Student: An isoleucine on a helix, with glutamates close beside it, marks this site on a glyoxalase/fosfomycin resistance/dioxygenase domain-containing protein from Bacillota. The binder is a nanobody.

The target sequence is: MILGVHHISFIVSSEKCVEFYKILGFTEFYRKERAYDLIILLEGYGIQLELFVDPRHPKRAEAMDEPLGLRHMAFKVANIECEIERLSNACNLQLDHELQVDKISADWIGERYVFIRDLDGNVVELHE

The starting nanobody is: EVQLVESGGGLVQPGGSLRLSCAASGFTSALYIMAWFRQAPGKEREGVSGISSHDGTTYYADSVKGRFTISSDNAKNTVYLQMNSLRPEDTAVYYCARGPFSLEVSLVASQFKYWGKGTLVTVSS

How do they meet?

Tutor: Every structure and binding effect we discuss is computed, not measured. Numbering runs sequentially along each chain, without an antibody scheme.

That isoleucine is target Ile84. The binder's CDR1 reaches it while lying along the target loop from Leu99 to Ile104. CDR2 touches target Glu81, and CDR3 covers the helix and forms salt bridges with target Asp96 and Glu98. Each variant is made from, and compared with, the best design so far, the incumbent.

Student: Does the T28V+L31F variant bind the target less well than the starting design?

Tutor: No, it is predicted to bind better and becomes the incumbent. Binder Val28 rests against target Gln100, where threonine made a hydrogen bond. Binder Phe31 meets target Ile84, Val101 and Ile104, as leucine did. The larger ring may fill that hydrophobic patch more fully, though either mutation could be responsible.

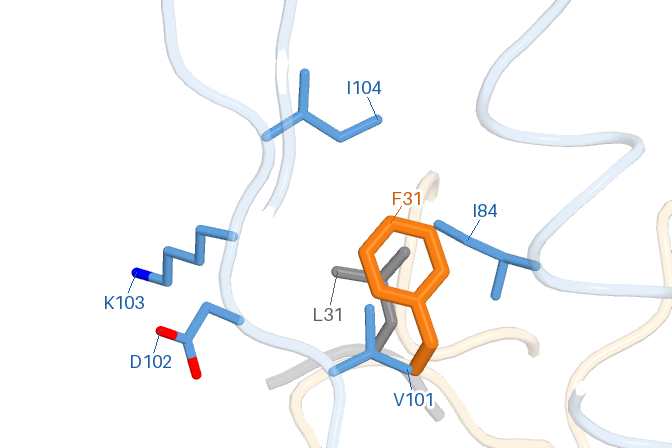
L31F is shown by target Ile84, Val101 and Ile104, with the old side chain gray, the new one orange and target residues blue. The close-ups each come from a single predicted structure, whose polar contacts are dashed; only those that persist from model to model count as bonds in the text.

Student: Does A30L+F101S gain or lose affinity compared with the incumbent?

Tutor: It loses a great deal of predicted affinity, and no reliable pose emerges. In the incumbent, binder Ala30 shares a backbone hydrogen bond with target Val101, while binder Phe101 covers target Ile84 and Glu85. Leucine might crowd the first contact, and serine would give up most of the second.

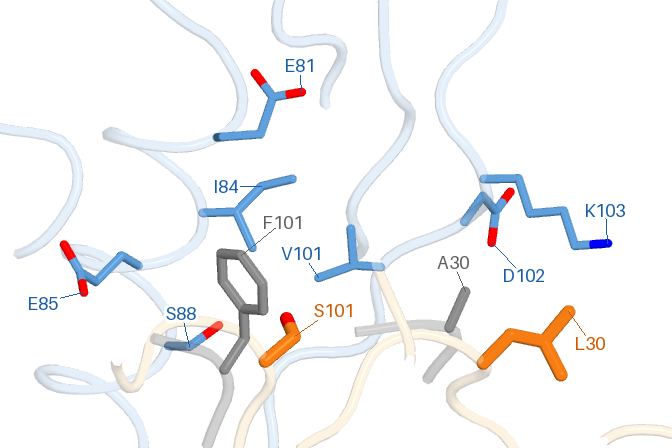
A30L+F101S is laid onto the incumbent's pose near target Ile84, Glu85, Val101 and Asp102.

Student: Would L103R+Q111T count as an affinity-maturing change?

Tutor: No, computed affinity stays about flat, so the incumbent stands. Binder Arg103 keeps leucine's contacts with target Glu81, Cys82 and Glu85 and adds a salt bridge to Glu85. Binder Thr111 gains a backbone hydrogen bond to target Asn92. Perhaps these polar contacts only repay the cost of displacing water.

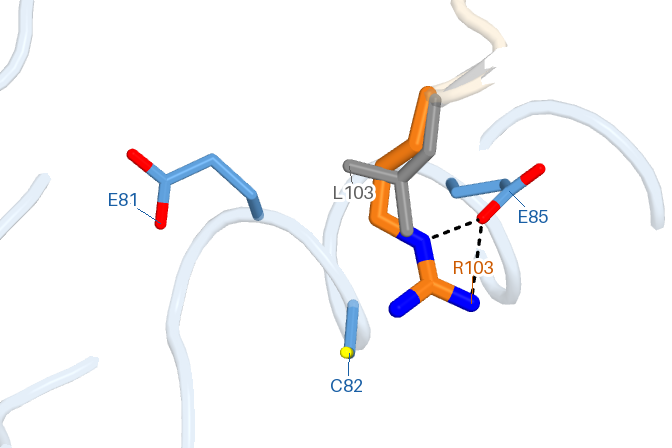
L103R is shown beside target Glu81, Cys82 and Glu85.

Student: Will F31L+P100G let the binder engage the target more strongly?

Tutor: No, far less strongly in the prediction, with no dependable placement. The binder gives up both the ring on the hydrophobic patch and the proline against target Ser88 and Asn92. Glycine may also loosen CDR3, making its bound shape costlier to adopt.

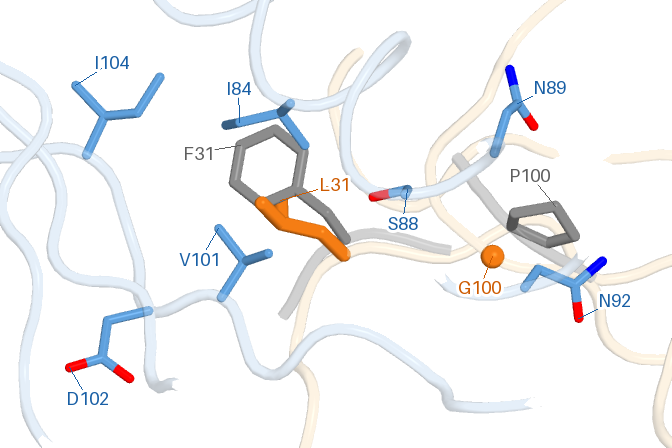
F31L+P100G is overlaid on the incumbent's pose near target Ile84, Ser88, Asn92 and Val101.

Student: Does R98I+F101L bind less well than the incumbent?

Tutor: Yes, it is expected to bind far less well, and its pose is uncertain. Isoleucine cannot reproduce binder Arg98's salt bridge to target Glu98, and leucine offers target Ile84 and Glu85 less surface than phenylalanine. Either loss could matter.

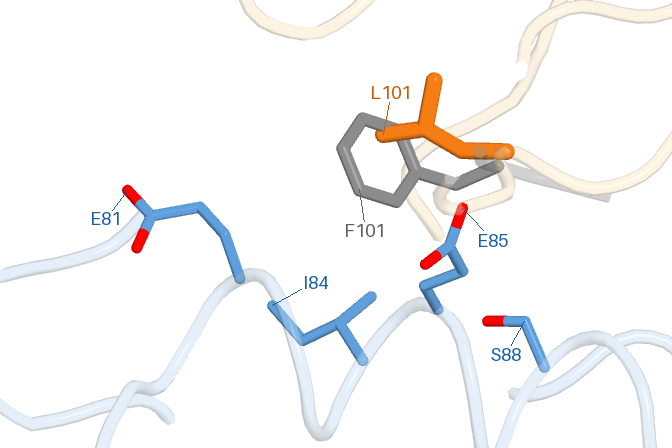
F101L is placed on the incumbent's pose beside target Glu81, Ile84, Glu85 and Ser88.

Student: Is affinity gained or lost with V28K+H54R?

Tutor: Neither; modelled affinity is roughly conserved, and the incumbent stays. Binder Lys28 lies against target Gln100 as valine did. Binder Arg54 replaces histidine's hydrogen bond to target Glu81 with a salt bridge, but also approaches target Arg112, so repulsion may offset attraction.

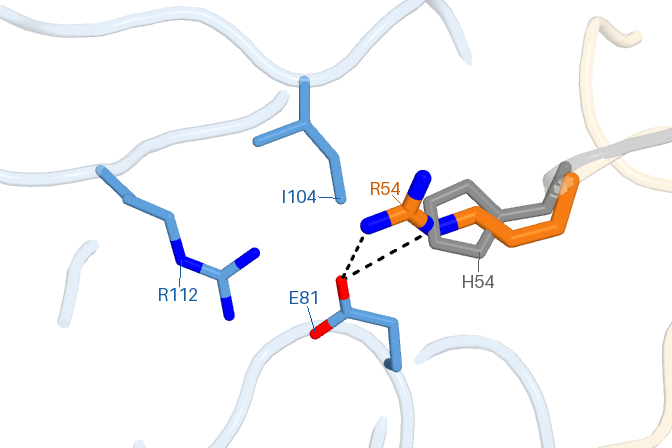
H54R is shown with target Glu81, Ile104 and Arg112.

Student: Would F31S+K113R mature affinity?

Tutor: No, it sharply erodes predicted affinity and leaves no trustworthy pose. Serine is small and polar, a poor substitute for a ring on the hydrophobic patch. Arginine keeps the charge that binder Lys113 presents to target Asp96, so I suspect the serine more, though the two effects are not separated.

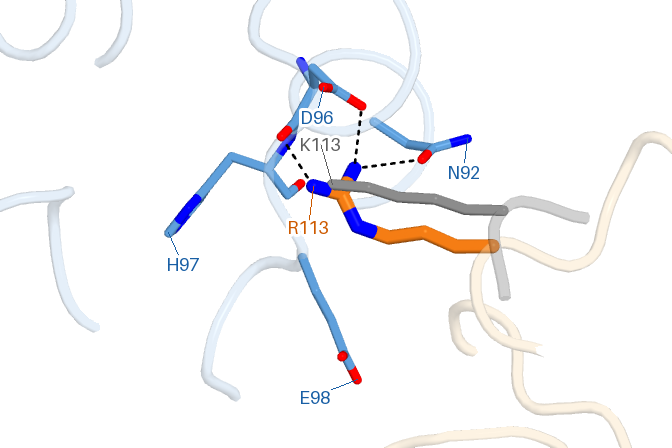
K113R is shown near target Asn92, Asp96, His97 and Glu98.

Student: Will H54K+Y114H give a stronger hold on the target?

Tutor: No, the computed hold is much weaker, with no convincing bound arrangement. The incumbent's His54 hydrogen-bonds to target Glu81, while its Tyr114 only grazes target Glu98. Lysine might seem suited to a glutamate neighbour, and these contacts do not explain so large a loss.

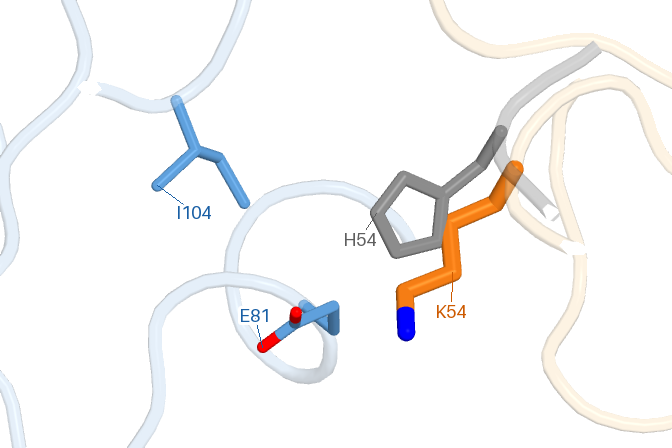
H54K is shown beside target Glu81 and Ile104.

Student: Does G56D+E104K bind less well than the incumbent?

Tutor: No, it is predicted to bind better, and both mutations carry forward. Binder position 56 has no lasting target contact before or after, and binder position 104 only brushes target Glu85 either way. Replacing a negative charge with a positive one near an acidic helix plausibly helps. Binder Gln111 also gains a backbone hydrogen bond to target Asn92, but the cause of the improvement remains unclear.

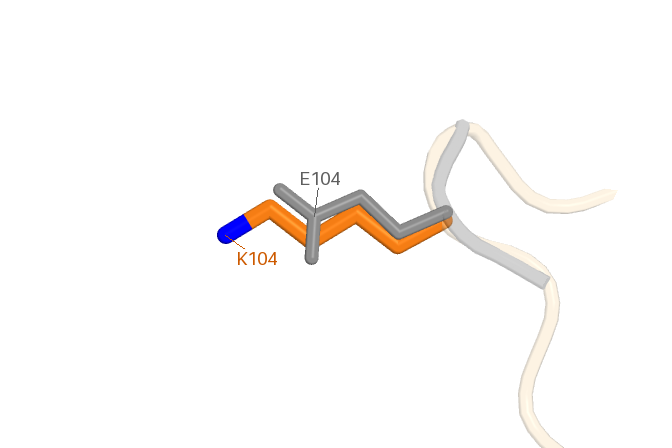
E104K is shown with no target residue close enough to be drawn.

Student: Does H54S+Q111D gain or lose affinity against this new incumbent?

Tutor: It loses predicted affinity. Binder Ser54 lacks histidine's hydrogen bond to target Glu81, probably because it is too short. Binder Asp111 loses the backbone bond to target Asn92 and brings negative charge toward an already acidic site.

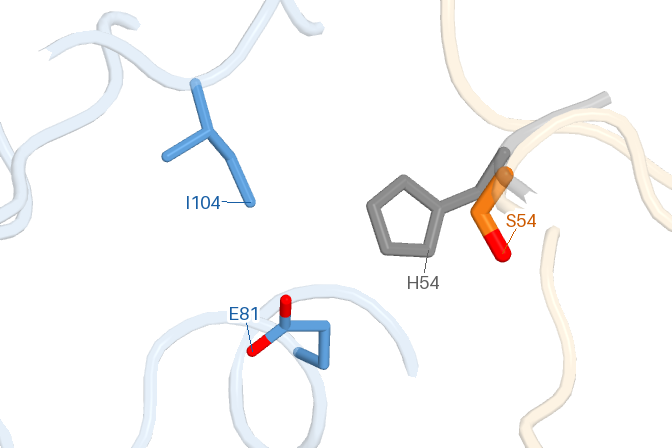
H54S is shown near target Glu81 and Ile104.

Student: Would F31V+F101Y be an affinity-maturing change?

Tutor: No, it erodes computed affinity severely. Binder Val31 still touches target Val101 but no longer reaches Ile84 or Ile104. Binder Tyr101 retains the ring's helix contacts and adds target Glu81. The uncovered hydrophobic patch seems the likelier cause, although the added hydroxyl may have its own cost.

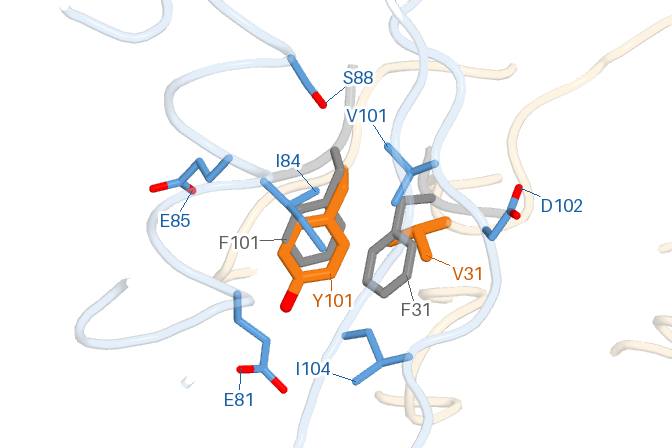
F31V+F101Y is shown with target Glu81, Ile84, Glu85, Val101 and Ile104.

Student: Will V28Y+Y114E let the binder engage more strongly?

Tutor: No, less strongly, according to the prediction. Binder Tyr28 only skims target Gln100 and Val101, whereas valine sat against Gln100. Binder Glu114 puts a like charge beside target Glu98, where tyrosine packed, which probably causes repulsion. Binder Pro100 also loses its helix contacts.

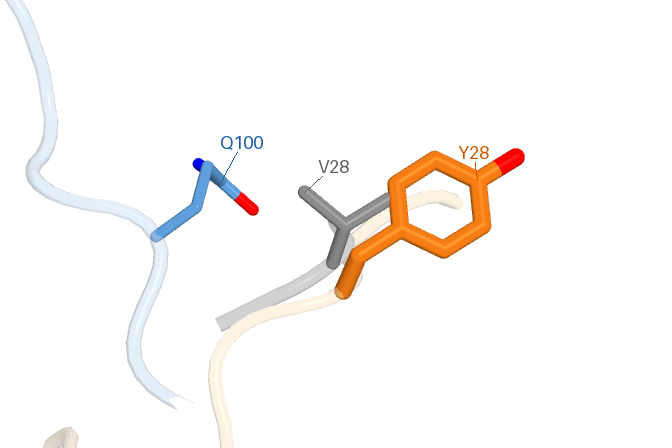
V28Y is shown next to target Gln100.

Student: Does F27I+F31L bind less well?

Tutor: Yes, modelled binding is far weaker. Binder Ile27 loses phenylalanine's faint contact with target Glu98. Binder Leu31 keeps target Ile84 and Val101 but misses Ile104, and binder Pro100 comes away from the helix. This again suggests that the patch prefers a ring, though binder Phe27 might also support the shape of CDR1.

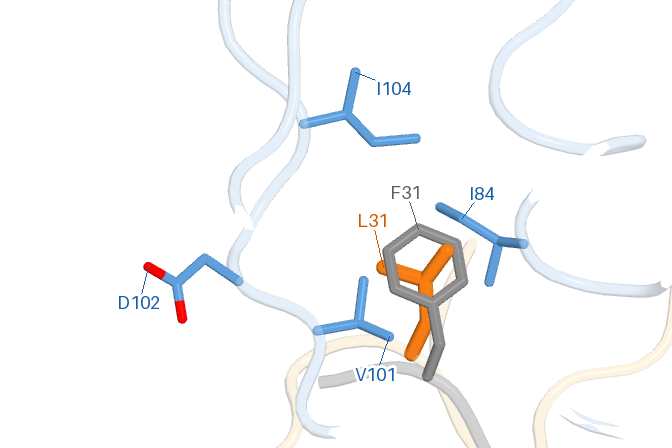
F31L is shown among target Ile84, Val101, Asp102 and Ile104.

Student: Does affinity rise or fall with F27A+Y114F?

Tutor: Predicted affinity falls. Binder Phe114 lies against target Glu98 just as tyrosine did, while binder Ala27 makes no stable target contact. Nearby, binder Ser29 loses its hydrogen bond to the backbone of target Val101. That fits a supporting role for binder Phe27 without establishing it.

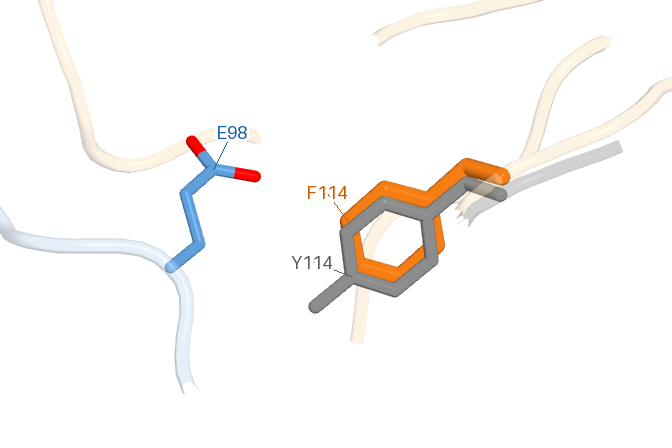
Y114F is shown beside target Glu98.

Student: Would L103F+V105I mature affinity?

Tutor: Yes, it matures computed affinity and becomes the incumbent. Binder Phe103 keeps leucine's packing against target Glu81, Cys82 and Glu85, along with the backbone hydrogen bond to Glu85. Binder position 105 has no persistent target contact with either side chain. Elsewhere, binder Ser102 gains a hydrogen bond to target Glu85, while binder His54 loses its bond to target Glu81. The broader ring may cover the helix better, though an indirect effect of the isoleucine is possible.

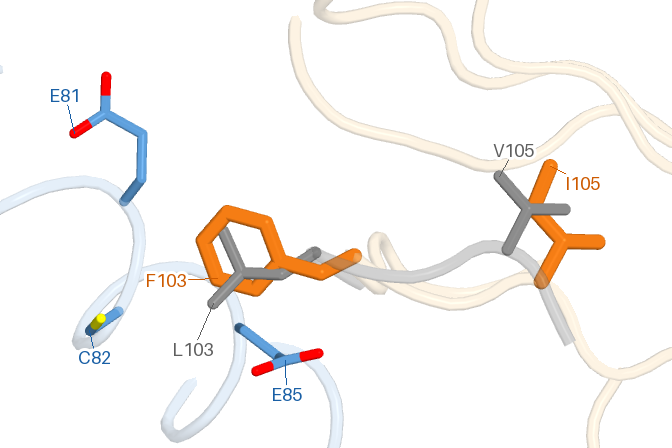
L103F+V105I is shown with target Glu81, Cys82 and Glu85.

Student: Will S52R+F103L strengthen engagement?

Tutor: No, it is expected to weaken it. Binder position 52 stays clear of any steady contact, and binder Leu103 touches the same target residues as phenylalanine. However, binder Pro100 loses its packing against target Asn89 and Asn92, and binder Phe101 loses a backbone bond to Asn89. This fits a preference for the ring, but arginine could share the blame.

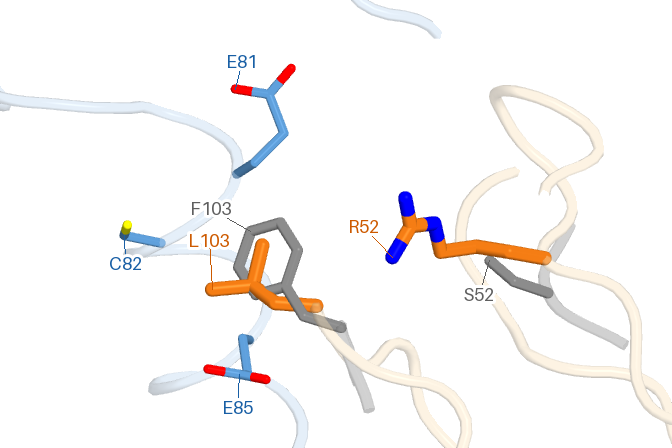
S52R+F103L is shown with target Glu81, Cys82 and Glu85.

Student: Does P100G+F101G bind less well than the incumbent?

Tutor: Yes, far less well in the prediction, which finds no credible pose. The binder's proline lay against target Ser88, Asn89 and Asn92, and its phenylalanine against target Ile84 and Glu85. Adjacent glycines remove that packing surface and probably leave the loop much more flexible.

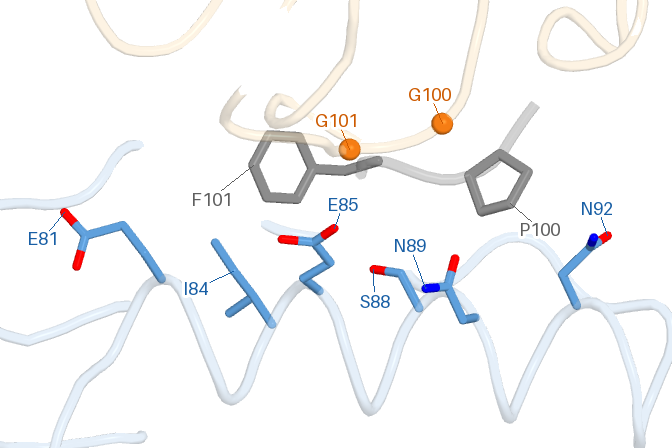
P100G+F101G is laid onto the incumbent's pose near target Ile84, Glu85, Ser88, Asn89 and Asn92.

Student: Which design comes out best overall?

Tutor: The one carrying T28V+L31F+G56D+L103F+E104K+V105I. It is predicted to bind far better than the start, with moderate confidence in its modelled interface.

Its sequence is: EVQLVESGGGLVQPGGSLRLSCAASGFVSAFYIMAWFRQAPGKEREGVSGISSHDDTTYYADSVKGRFTISSDNAKNTVYLQMNSLRPEDTAVYYCARGPFSFKISLVASQFKYWGKGTLVTVSS

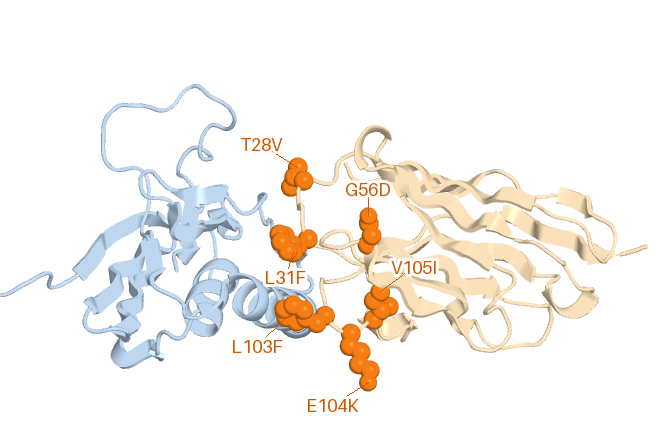
The whole final complex is shown with the target pale blue, the binder pale orange and side chains that differ from the start as orange spheres.

Student: What does this target want from a binder?

Tutor: The predictions favor aromatic packing around target Ile84. That means phenylalanine at binder position 31, between the target's helix and loop, and at binder positions 101 and 103 along the helix, with Pro100 beside them. In CDR1, they favor keeping the binder's small Ser29 and Ala30, which hydrogen-bond to the target loop's backbone, and a side chain such as valine at position 28 against target Gln100.

At the acidic rim, they favor binder Arg98 and Tyr114 against target Glu98, binder Lys113 against target Asp96, and histidine or possibly arginine at binder position 54 near target Glu81. Lysine at binder position 104 may help, but extra positive charge is no guarantee of a gain.

They argue against shrinking binder positions 27, 31 or 101, putting glycine at 100, or placing acidic residues at 111 or 114. Because the mutations come in pairs, each preference for a single position remains an inference.